# Designing a minibinder for a Thermofilum DUF2250 protein

The site on this DUF2250 domain-containing protein from Thermofilum poses a mixed chemical problem. Positively charged arginines, exposed backbone and nonpolar side chains share one surface, and a binder must cover it without burying polar groups unpaired. All structures here are predicted, and every binding outcome is computed from their interfaces rather than measured.

Target sequence: MEELEKILKRNDAESTLILDVLRALTVFGGSLWLSELGDAISRVRLGETGYVFDEKAVLKALKKLSSLGVVSLEEKVRASDKASGEKDFLIRLVSEEARRLLLGDPVINNYYSSIAKQGF

Starting binder, 69 residues: NERIRELEDELLELLDGMDELFRARAARPGGSPESEAISRIEDPTFAGLVDAFNAITRELNEARAEAAQ

This is the structural model for those sequences.
Amino acid sequence: MEELEKILKRNDAESTLILDVLRALTVFGGSLWLSELGDAISRVRLGETGYVFDEKAVLKALKKLSSLGVVSLEEKVRASDKASGEKDFLIRLVSEEARRLLLGDPVINNYYSSIAKQGF
Amino acid sequence: NERIRELEDELLELLDGMDELFRARAARPGGSPESEAISRIEDPTFAGLVDAFNAITRELNEARAEAAQ
Repeated sequence: MEELEKILKRNDAESTLILDVLRALTVFGGSLWLSELGDAISRVRLGETGYVFDEKAVLKALKKLSSLGVVSLEEKVRASDKASGEKDFLIRLVSEEARRLLLGDPVINNYYSSIAKQGF
Repeated sequence: NERIRELEDELLELLDGMDELFRARAARPGGSPESEAISRIEDPTFAGLVDAFNAITRELNEARAEAAQ
């Protein structure tokens, strides 16, 4: 867990992506398909992403999170418009310590404040 | 700080409740995985959890600010 804390204190591209992955997992039920992740990150940031979703960079970030015991990453077939389904990766947030570390995150806080106001 | 830990625990419980709502939706027959994550905000139970999460977050921010002085 100290390694995750050190990563999240950096302000480079990899650390930002790792943080956004954890933010999206936190707000959207603790699990996401890899194919959903770009949209989920955009939604938690209220459409204000400053980078292009790069699948190779994301897989590298996910493998690092998996090696730290923060997420699990499992190749599965999900339902799609194809009869046989579609291969994808299911990402699950599995570390309670990481969930706690994300409490008070300004992006998560802003997201939940924003959706509460939708009833204007 | 004991108050901060208690507030964090309350927020984690609220997140658990939200996660259960996402899982319950995904388990329904005929649901589309991609569209279901987007529409859960309209659930009245989920709205109540969001309101509680926002209120406890304000308390956490205050407790952390107080502990920092």

Binder helix 1 initially runs past target Arg99, Arg100 and Leu103 toward the loop at Gly29, while helix 2 lies against target Asn109, Tyr112 and Ile115. Each variant is made from, and compared with, the parent sequence, meaning the best design so far. Substitutions are always in the binder.

## The target loop and the Tyr112 region

Variant 1 changes Asp19 to His and Asp43 to Asn. Asp19 touches target Gly29 and forms a salt bridge with Arg99, while Asp43 has no steady partner. Predicted binding is much weaker. His19 hydrogen-bonds to the backbone of target Thr26 and Val27 in a shifted pose, which may not repay the lost charge pair.

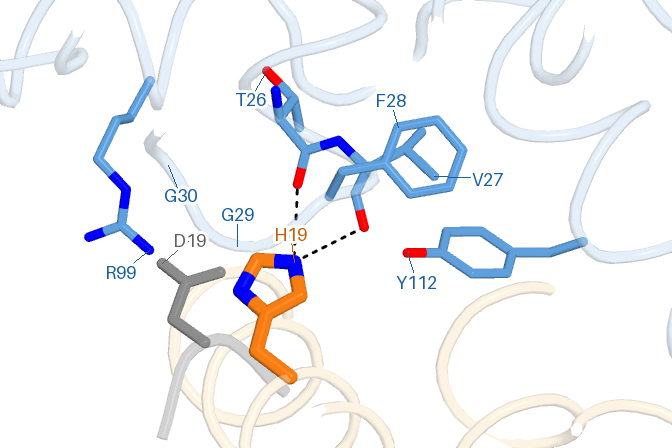
Asp19 to His near target Thr26, Val27 and Arg99, with the old side chain gray, the new one orange and target residues blue. Each close-up shows one of several predicted models, with close polar atoms joined by dashes; a bond that most other predictions lack is treated as absent in the text.

Variant 2 combines Leu15 to Glu, Asp19 to His and Thr45 to Ile. Leu15 rests on target Thr26, Asp19 pairs with target Arg99, and Thr45 makes no steady contact. Predicted binding is stronger, and this becomes the parent sequence. Glu15 pairs with target Arg99, His19 bonds to the target backbone, and both hydrogen-bond to target Tyr112. The binder shifts, bringing its Leu21 and Phe22 onto target Phe120. Glu15 plausibly replaces the salt bridge that position 19 gives up.

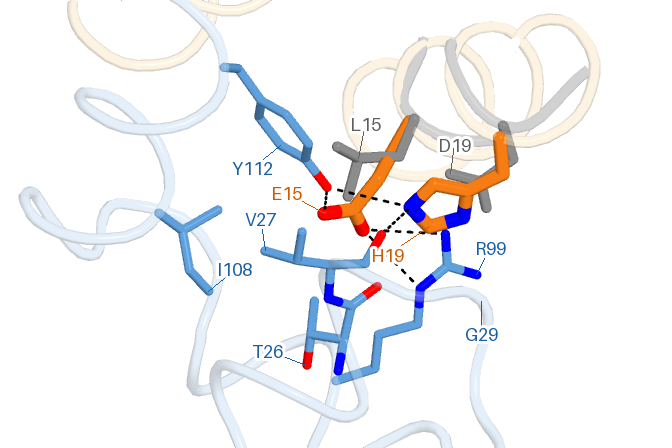
Leu15 to Glu and Asp19 to His near target Thr26, Arg99 and Tyr112, with the old binder overlaid on the new pose.

Variant 3 changes Glu15 to Leu and Phe22 to Met. Glu15 links target Arg99 and Tyr112, and Phe22 contacts target Tyr112, Ile115 and Phe120. The result is much weaker predicted binding. Leu15 lies against target Thr26 and Tyr112, and Met22 moves to target Phe28 and Gly29. Losing the polar links at position 15 probably lets the binder slide.

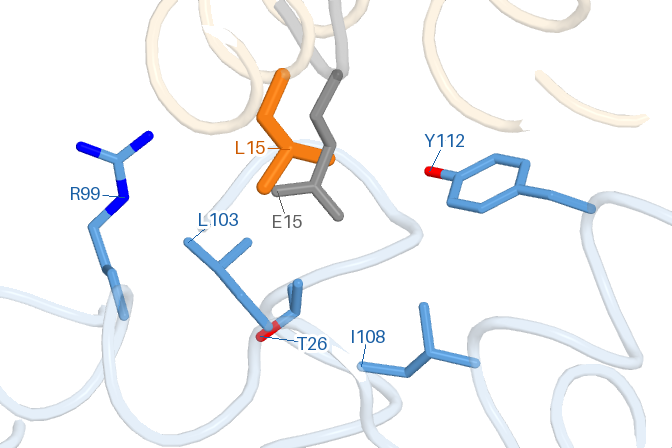
Glu15 to Leu near target Thr26, Arg99 and Tyr112.

## The nonpolar patch and its polar neighbors

Variant 4 changes Leu21 to Gln and Phe46 to Trp. Both original residues touch target Phe120, and Phe46 also covers target Ile115 and Ala116. Predicted binding weakens. Gln21 has no steady contact and Trp46 only grazes the target, suggesting poorer coverage of this nonpolar patch.

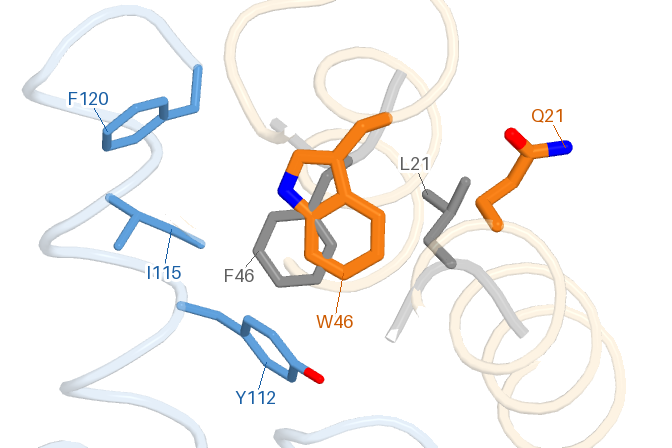
Leu21 to Gln and Phe46 to Trp near target Ile115 and Phe120, with the old binder overlaid on the new pose.

Variant 5 carries Phe22 to Leu, Asp43 to His and Phe53 to Tyr. Phe22 sits on that patch, Asp43 brushes target Phe120, and Phe53 contacts target Leu103, Asn109 and Tyr112. Predicted binding is about the same, so the parent sequence stays. His43 bonds to the backbone of target Ala116, perhaps offsetting the reduced packing of Leu22 and Tyr53.

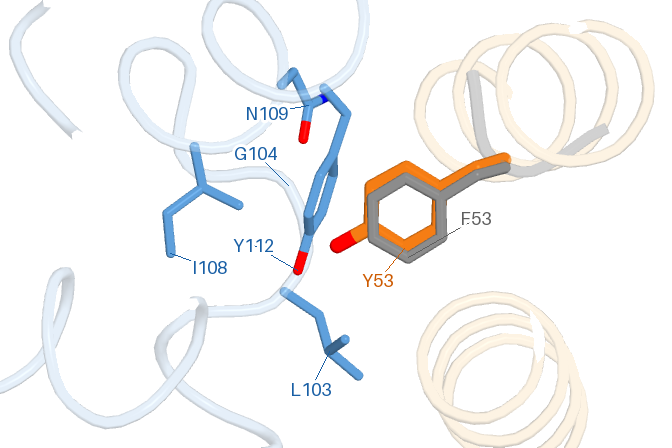
Phe53 to Tyr near target Leu103, Asn109 and Tyr112.

Variant 6 changes His19 to Glu, Arg25 to Trp and Val50 to Leu. His19 bonds to target Thr26, Val27 and Tyr112, Arg25 touches target Phe120, and Val50 meets target Tyr112, Ser113 and Ala116. Binding is predicted to be much weaker. Glu19 merely rests on target Gly29, Trp25 disengages and the pose shifts. The missing histidine hydrogen bonds are a likely contributor.

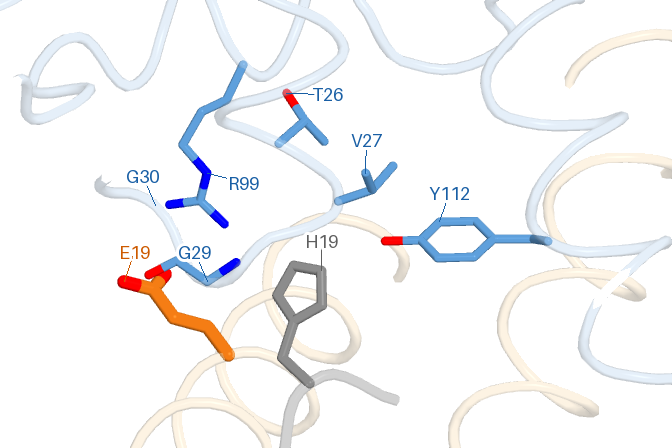
His19 to Glu near target Thr26, Val27 and Tyr112.

## Helix 1 along the target arginines

Variant 7 combines Glu15 to Ser, Asp16 to Pro and Arg64 to Ala. Both acids pair with target Arg99, and Arg64 bonds to the backbone of target Arg100 and Leu103. Predicted binding is far weaker. No reliable pose emerges, so contacts cannot explain the result, although both charge partners are gone and proline may disrupt helix 1.

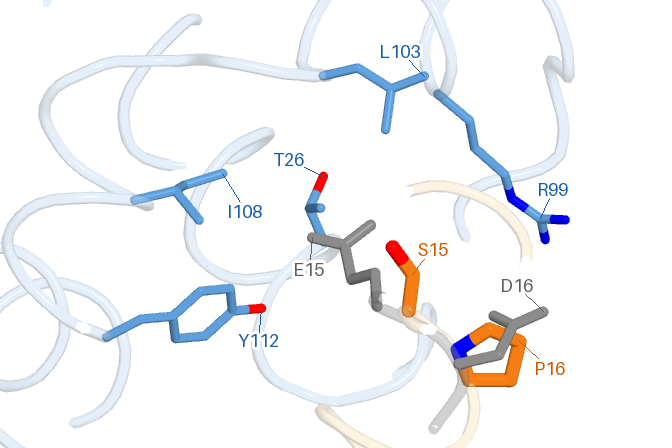
Glu15 to Ser and Asp16 to Pro, shown with target Arg99 and Tyr112.

Variant 8 changes Glu8 to Ala, Asp16 to Glu and Arg25 to Tyr. Glu8 pairs with target Arg100 and touches Leu103, Asp16 pairs with target Arg99, and Arg25 lies on target Phe120. Much weaker predicted binding follows. Ala8 scarcely reaches the target and the other two lose steady contact, so the broken salt bridges probably matter.

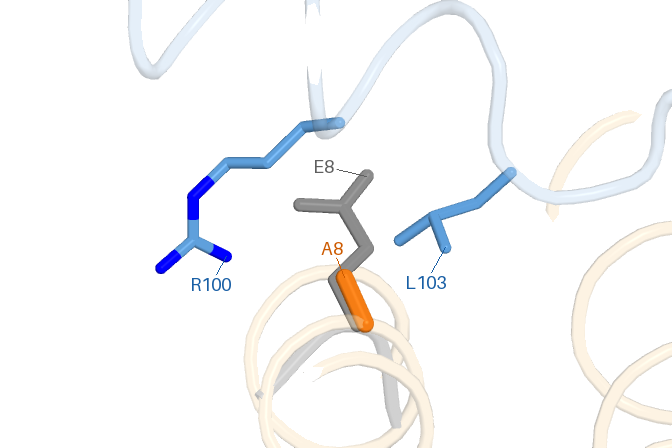
Glu8 to Ala near target Arg100 and Leu103.

Variant 9 carries Arg5 to Met, Glu15 to Asn and Glu42 to Val. Arg5 lies against the like-charged target Arg100, Glu15 pairs with target Arg99, and Glu42 touches target Phe120. Predicted binding weakens sharply. Asn15 bonds to target Thr26 and Tyr112 but not Arg99, and binder His19 loses its hydrogen bonds. Asparagine may be too short to sustain this network.

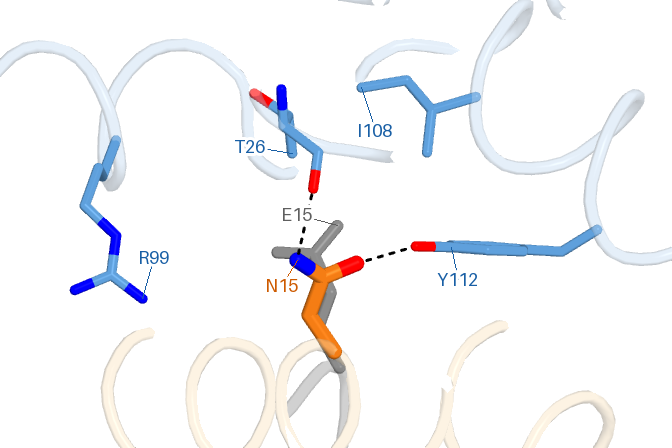
Glu15 to Asn near target Thr26, Arg99 and Tyr112.

Variant 10 changes Glu8 to Asp, Leu12 to Tyr and Glu42 to Gln. Glu8 pairs with target Arg100, Leu12 nestles among target Glu96, Arg99, Arg100 and Leu103, and Glu42 meets target Phe120. The prediction is for much weaker binding. Tyr12 keeps the leucine's contacts and adds a hydrogen bond, but Gln42 disengages and Asp8 loses the salt bridge, possibly through shorter reach.

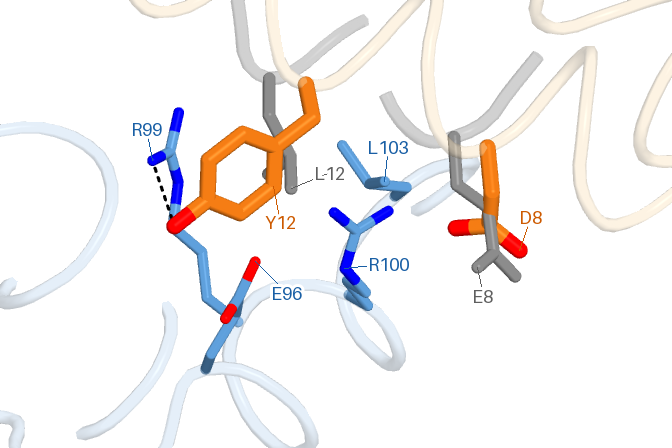
Leu12 to Tyr and Glu8 to Asp near target Arg99, Arg100 and Leu103.

Variant 11 combines Glu15 to Gln, His19 to Met and Phe46 to Tyr. Glu15 and His19 both bond to target Tyr112, while Phe46 covers the nonpolar patch. Predicted binding is weaker. Gln15 hydrogen-bonds to target Arg99, but Met19 offers only packing and Tyr46 makes glancing contact. The losses at positions 19 and 46 may together explain the shifted pose.

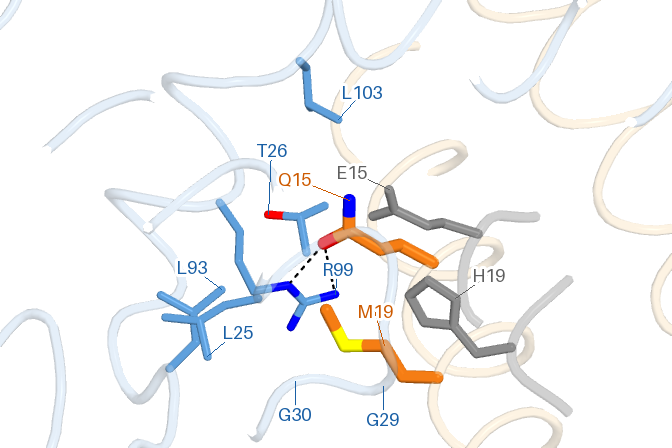
His19 to Met and Glu15 to Gln near target Thr26, Gly29 and Arg99.

Variant 12 changes Glu15 to Gln, Gly17 to Ala and Thr57 to Ser. Glu15 links target Arg99 and Tyr112, Gly17 has no steady partner, and Thr57 bonds to target Asn109. Predicted binding hardly changes, and the parent sequence is kept. Gln15 hydrogen-bonds to both of the glutamate's partners, suggesting that length and polarity count for more here than charge.

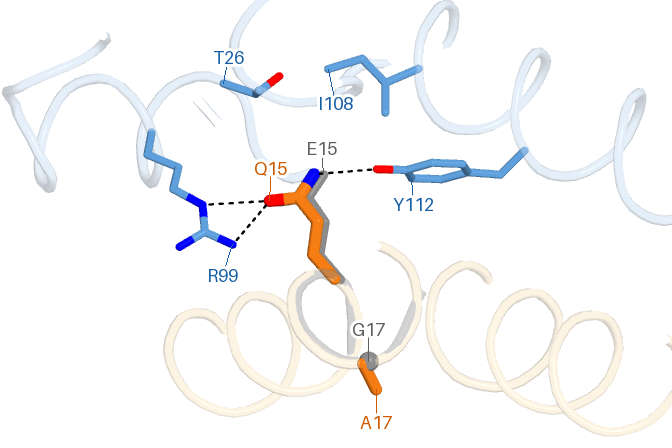
Glu15 to Gln and Gly17 to Ala, shown with target Arg99 and Tyr112.

Variant 13 carries Arg5 to Trp, Glu8 to Asp and Asp9 to Gln. All three original residues contact target Arg100, the acids through salt bridges. Binding is predicted to be far weaker. Asp8 keeps its salt bridge this time, Trp5 lies against the arginine, and Gln9 offers only a hydrogen bond. Reduced charge pairing may contribute, as may a shift that separates binder Glu15 from target Tyr112.

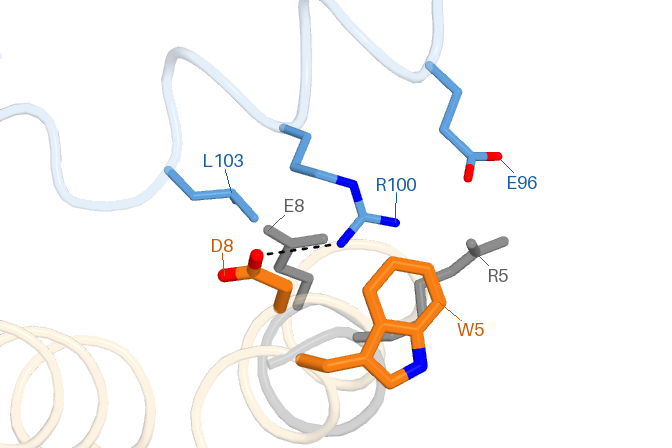
Glu8 to Asp and Arg5 to Trp near target Arg100 and Leu103.

## The two ends of the interface

Variant 14 changes Phe22 to Met and Asp43 to Asn. Phe22 contacts target Tyr112, Ile115 and Phe120, the last of which Asp43 brushes. Predicted binding strengthens, and both substitutions enter the parent sequence. Met22 touches only target Ile115 and Asn43 remains peripheral, so the contacts do not explain the gain. Met22 also occurs in variant 3, which points to Leu15 as the likelier liability there.

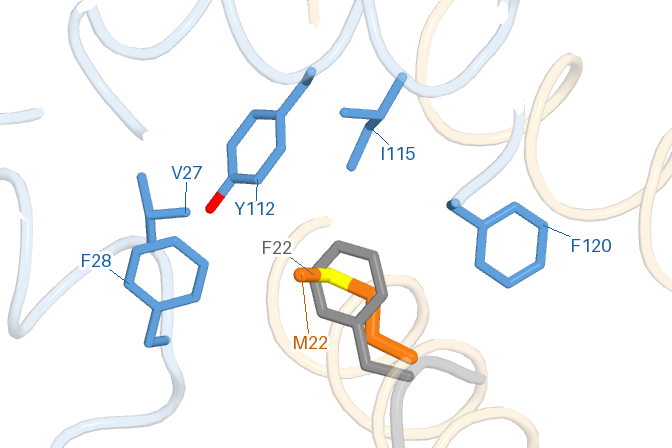
Phe22 to Met near target Tyr112, Ile115 and Phe120.

Variant 15 changes Arg5 to Leu and Leu12 to Ile. Arg5 adjoins target Arg100, and Leu12 sits among target Glu96, Arg99, Arg100 and Leu103. With predicted binding essentially level, neither substitution is retained. Ile12 preserves most of the packing. Leu5 removes a like-charge pairing but makes little contact, effects that may cancel.

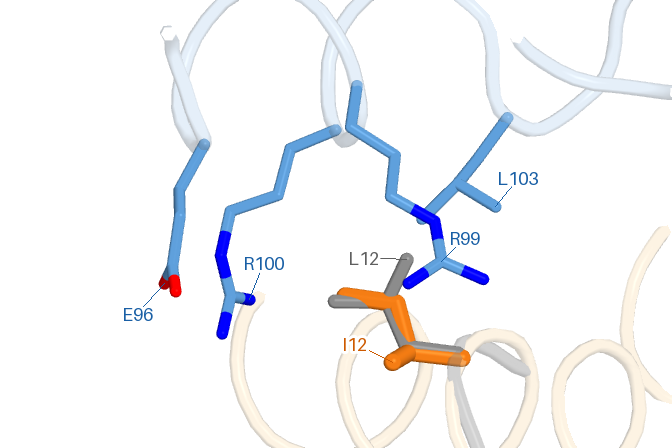
Leu12 to Ile near target Glu96, Arg99, Arg100 and Leu103.

Variant 16 combines Glu8 to Ile and Met22 to Phe. Glu8 pairs with target Arg100, and Met22 touches target Ile115. Predicted binding is much weaker. Ile8 still packs, but target Arg100 loses its salt bridges to binder positions 8 and 9. That is a likely cause, though Phe22, now on target Tyr112 and Phe120, may share the blame.

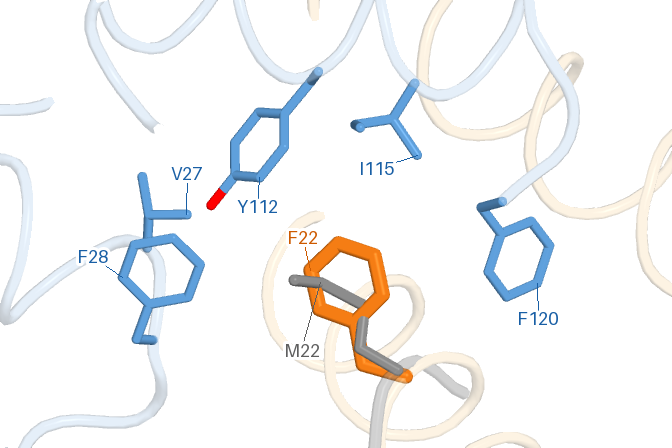
Met22 to Phe near target Tyr112, Ile115 and Phe120.

## The center of the interface

Variant 17 changes Glu8 to Asp and Glu15 to Trp. These glutamates pair with target Arg100 and Arg99, respectively. The variant has much weaker predicted binding. Trp15 packs widely, including against target Leu102, Leu103 and Ile108, and bonds to Tyr112. Both salt bridges are lost, however, and the added packing apparently cannot compensate.

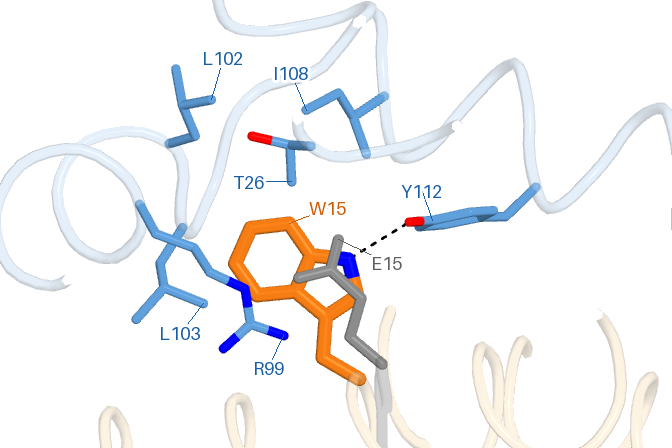
Glu15 to Trp near target Arg99, Leu103, Ile108 and Tyr112.

Variant 18 changes Ala27 to Gln and Thr57 to Ser. Ala27 has no steady contact, and Thr57 bonds to target Asn109. Predicted binding is comparable, and the parent sequence stands. Gln27 stays off the target and Ser57 keeps the hydrogen bond, so a small hydroxyl side chain seems sufficient.

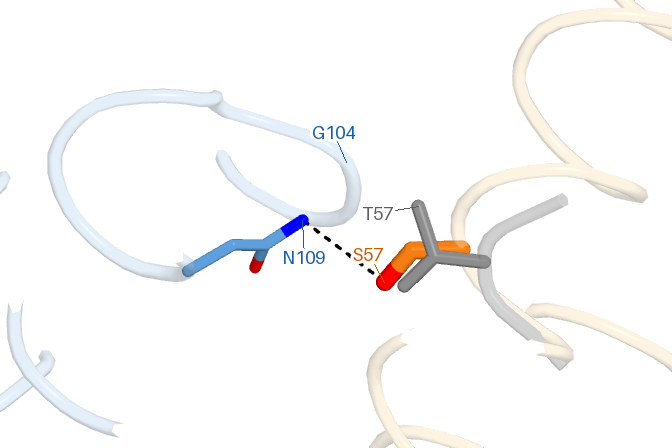
Thr57 to Ser near target Gly104 and Asn109.

## The interface as a whole

The best design is variant 14, with much stronger predicted binding than the start and a confidently modelled interface. It carries Leu15 to Glu, Asp19 to His, Phe22 to Met, Asp43 to Asn and Thr45 to Ile.

Final sequence: NERIRELEDELLELEDGMHELMRARAARPGGSPESEAISRIENPIFAGLVDAFNAITRELNEARAEAAQ

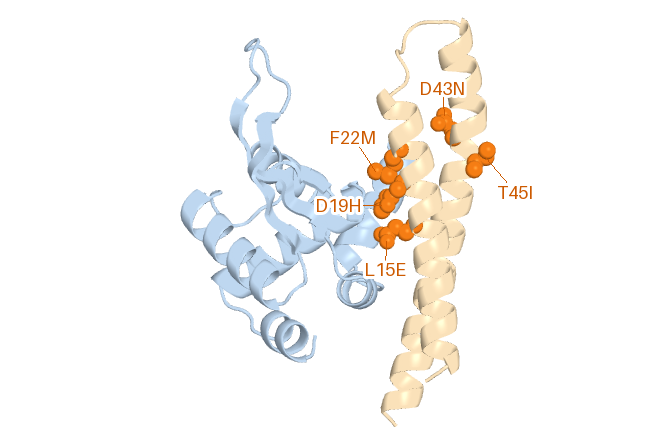
The final complex, with the target pale blue, the binder pale orange and side chains that differ from the start as orange spheres.

Because the substitutions come in groups, preferences at single positions are inferences. The predictions favor an acidic face on helix 1, with Glu8 and Asp9 against target Arg100 and Asp16 against target Arg99. Position 15 suits glutamate, or apparently glutamine, long and polar enough to link target Arg99 and Tyr112. With that support, His19 can engage the backbone of target Thr26 and Val27.

Around this polar network, the predictions favor leucine or isoleucine at binder position 12, and Leu21, Met22 and Phe46 over the patch formed by target Ile115 and Phe120. Tyrosine at position 53 and serine at 57 appear tolerated. The predictions disfavor replacing Glu8, placing short or nonpolar residues at 15, giving up the His19 hydrogen bonds, enlarging Phe46, and putting proline at 16. On this target, extra packing is not expected to make up for arginines left without polar partners.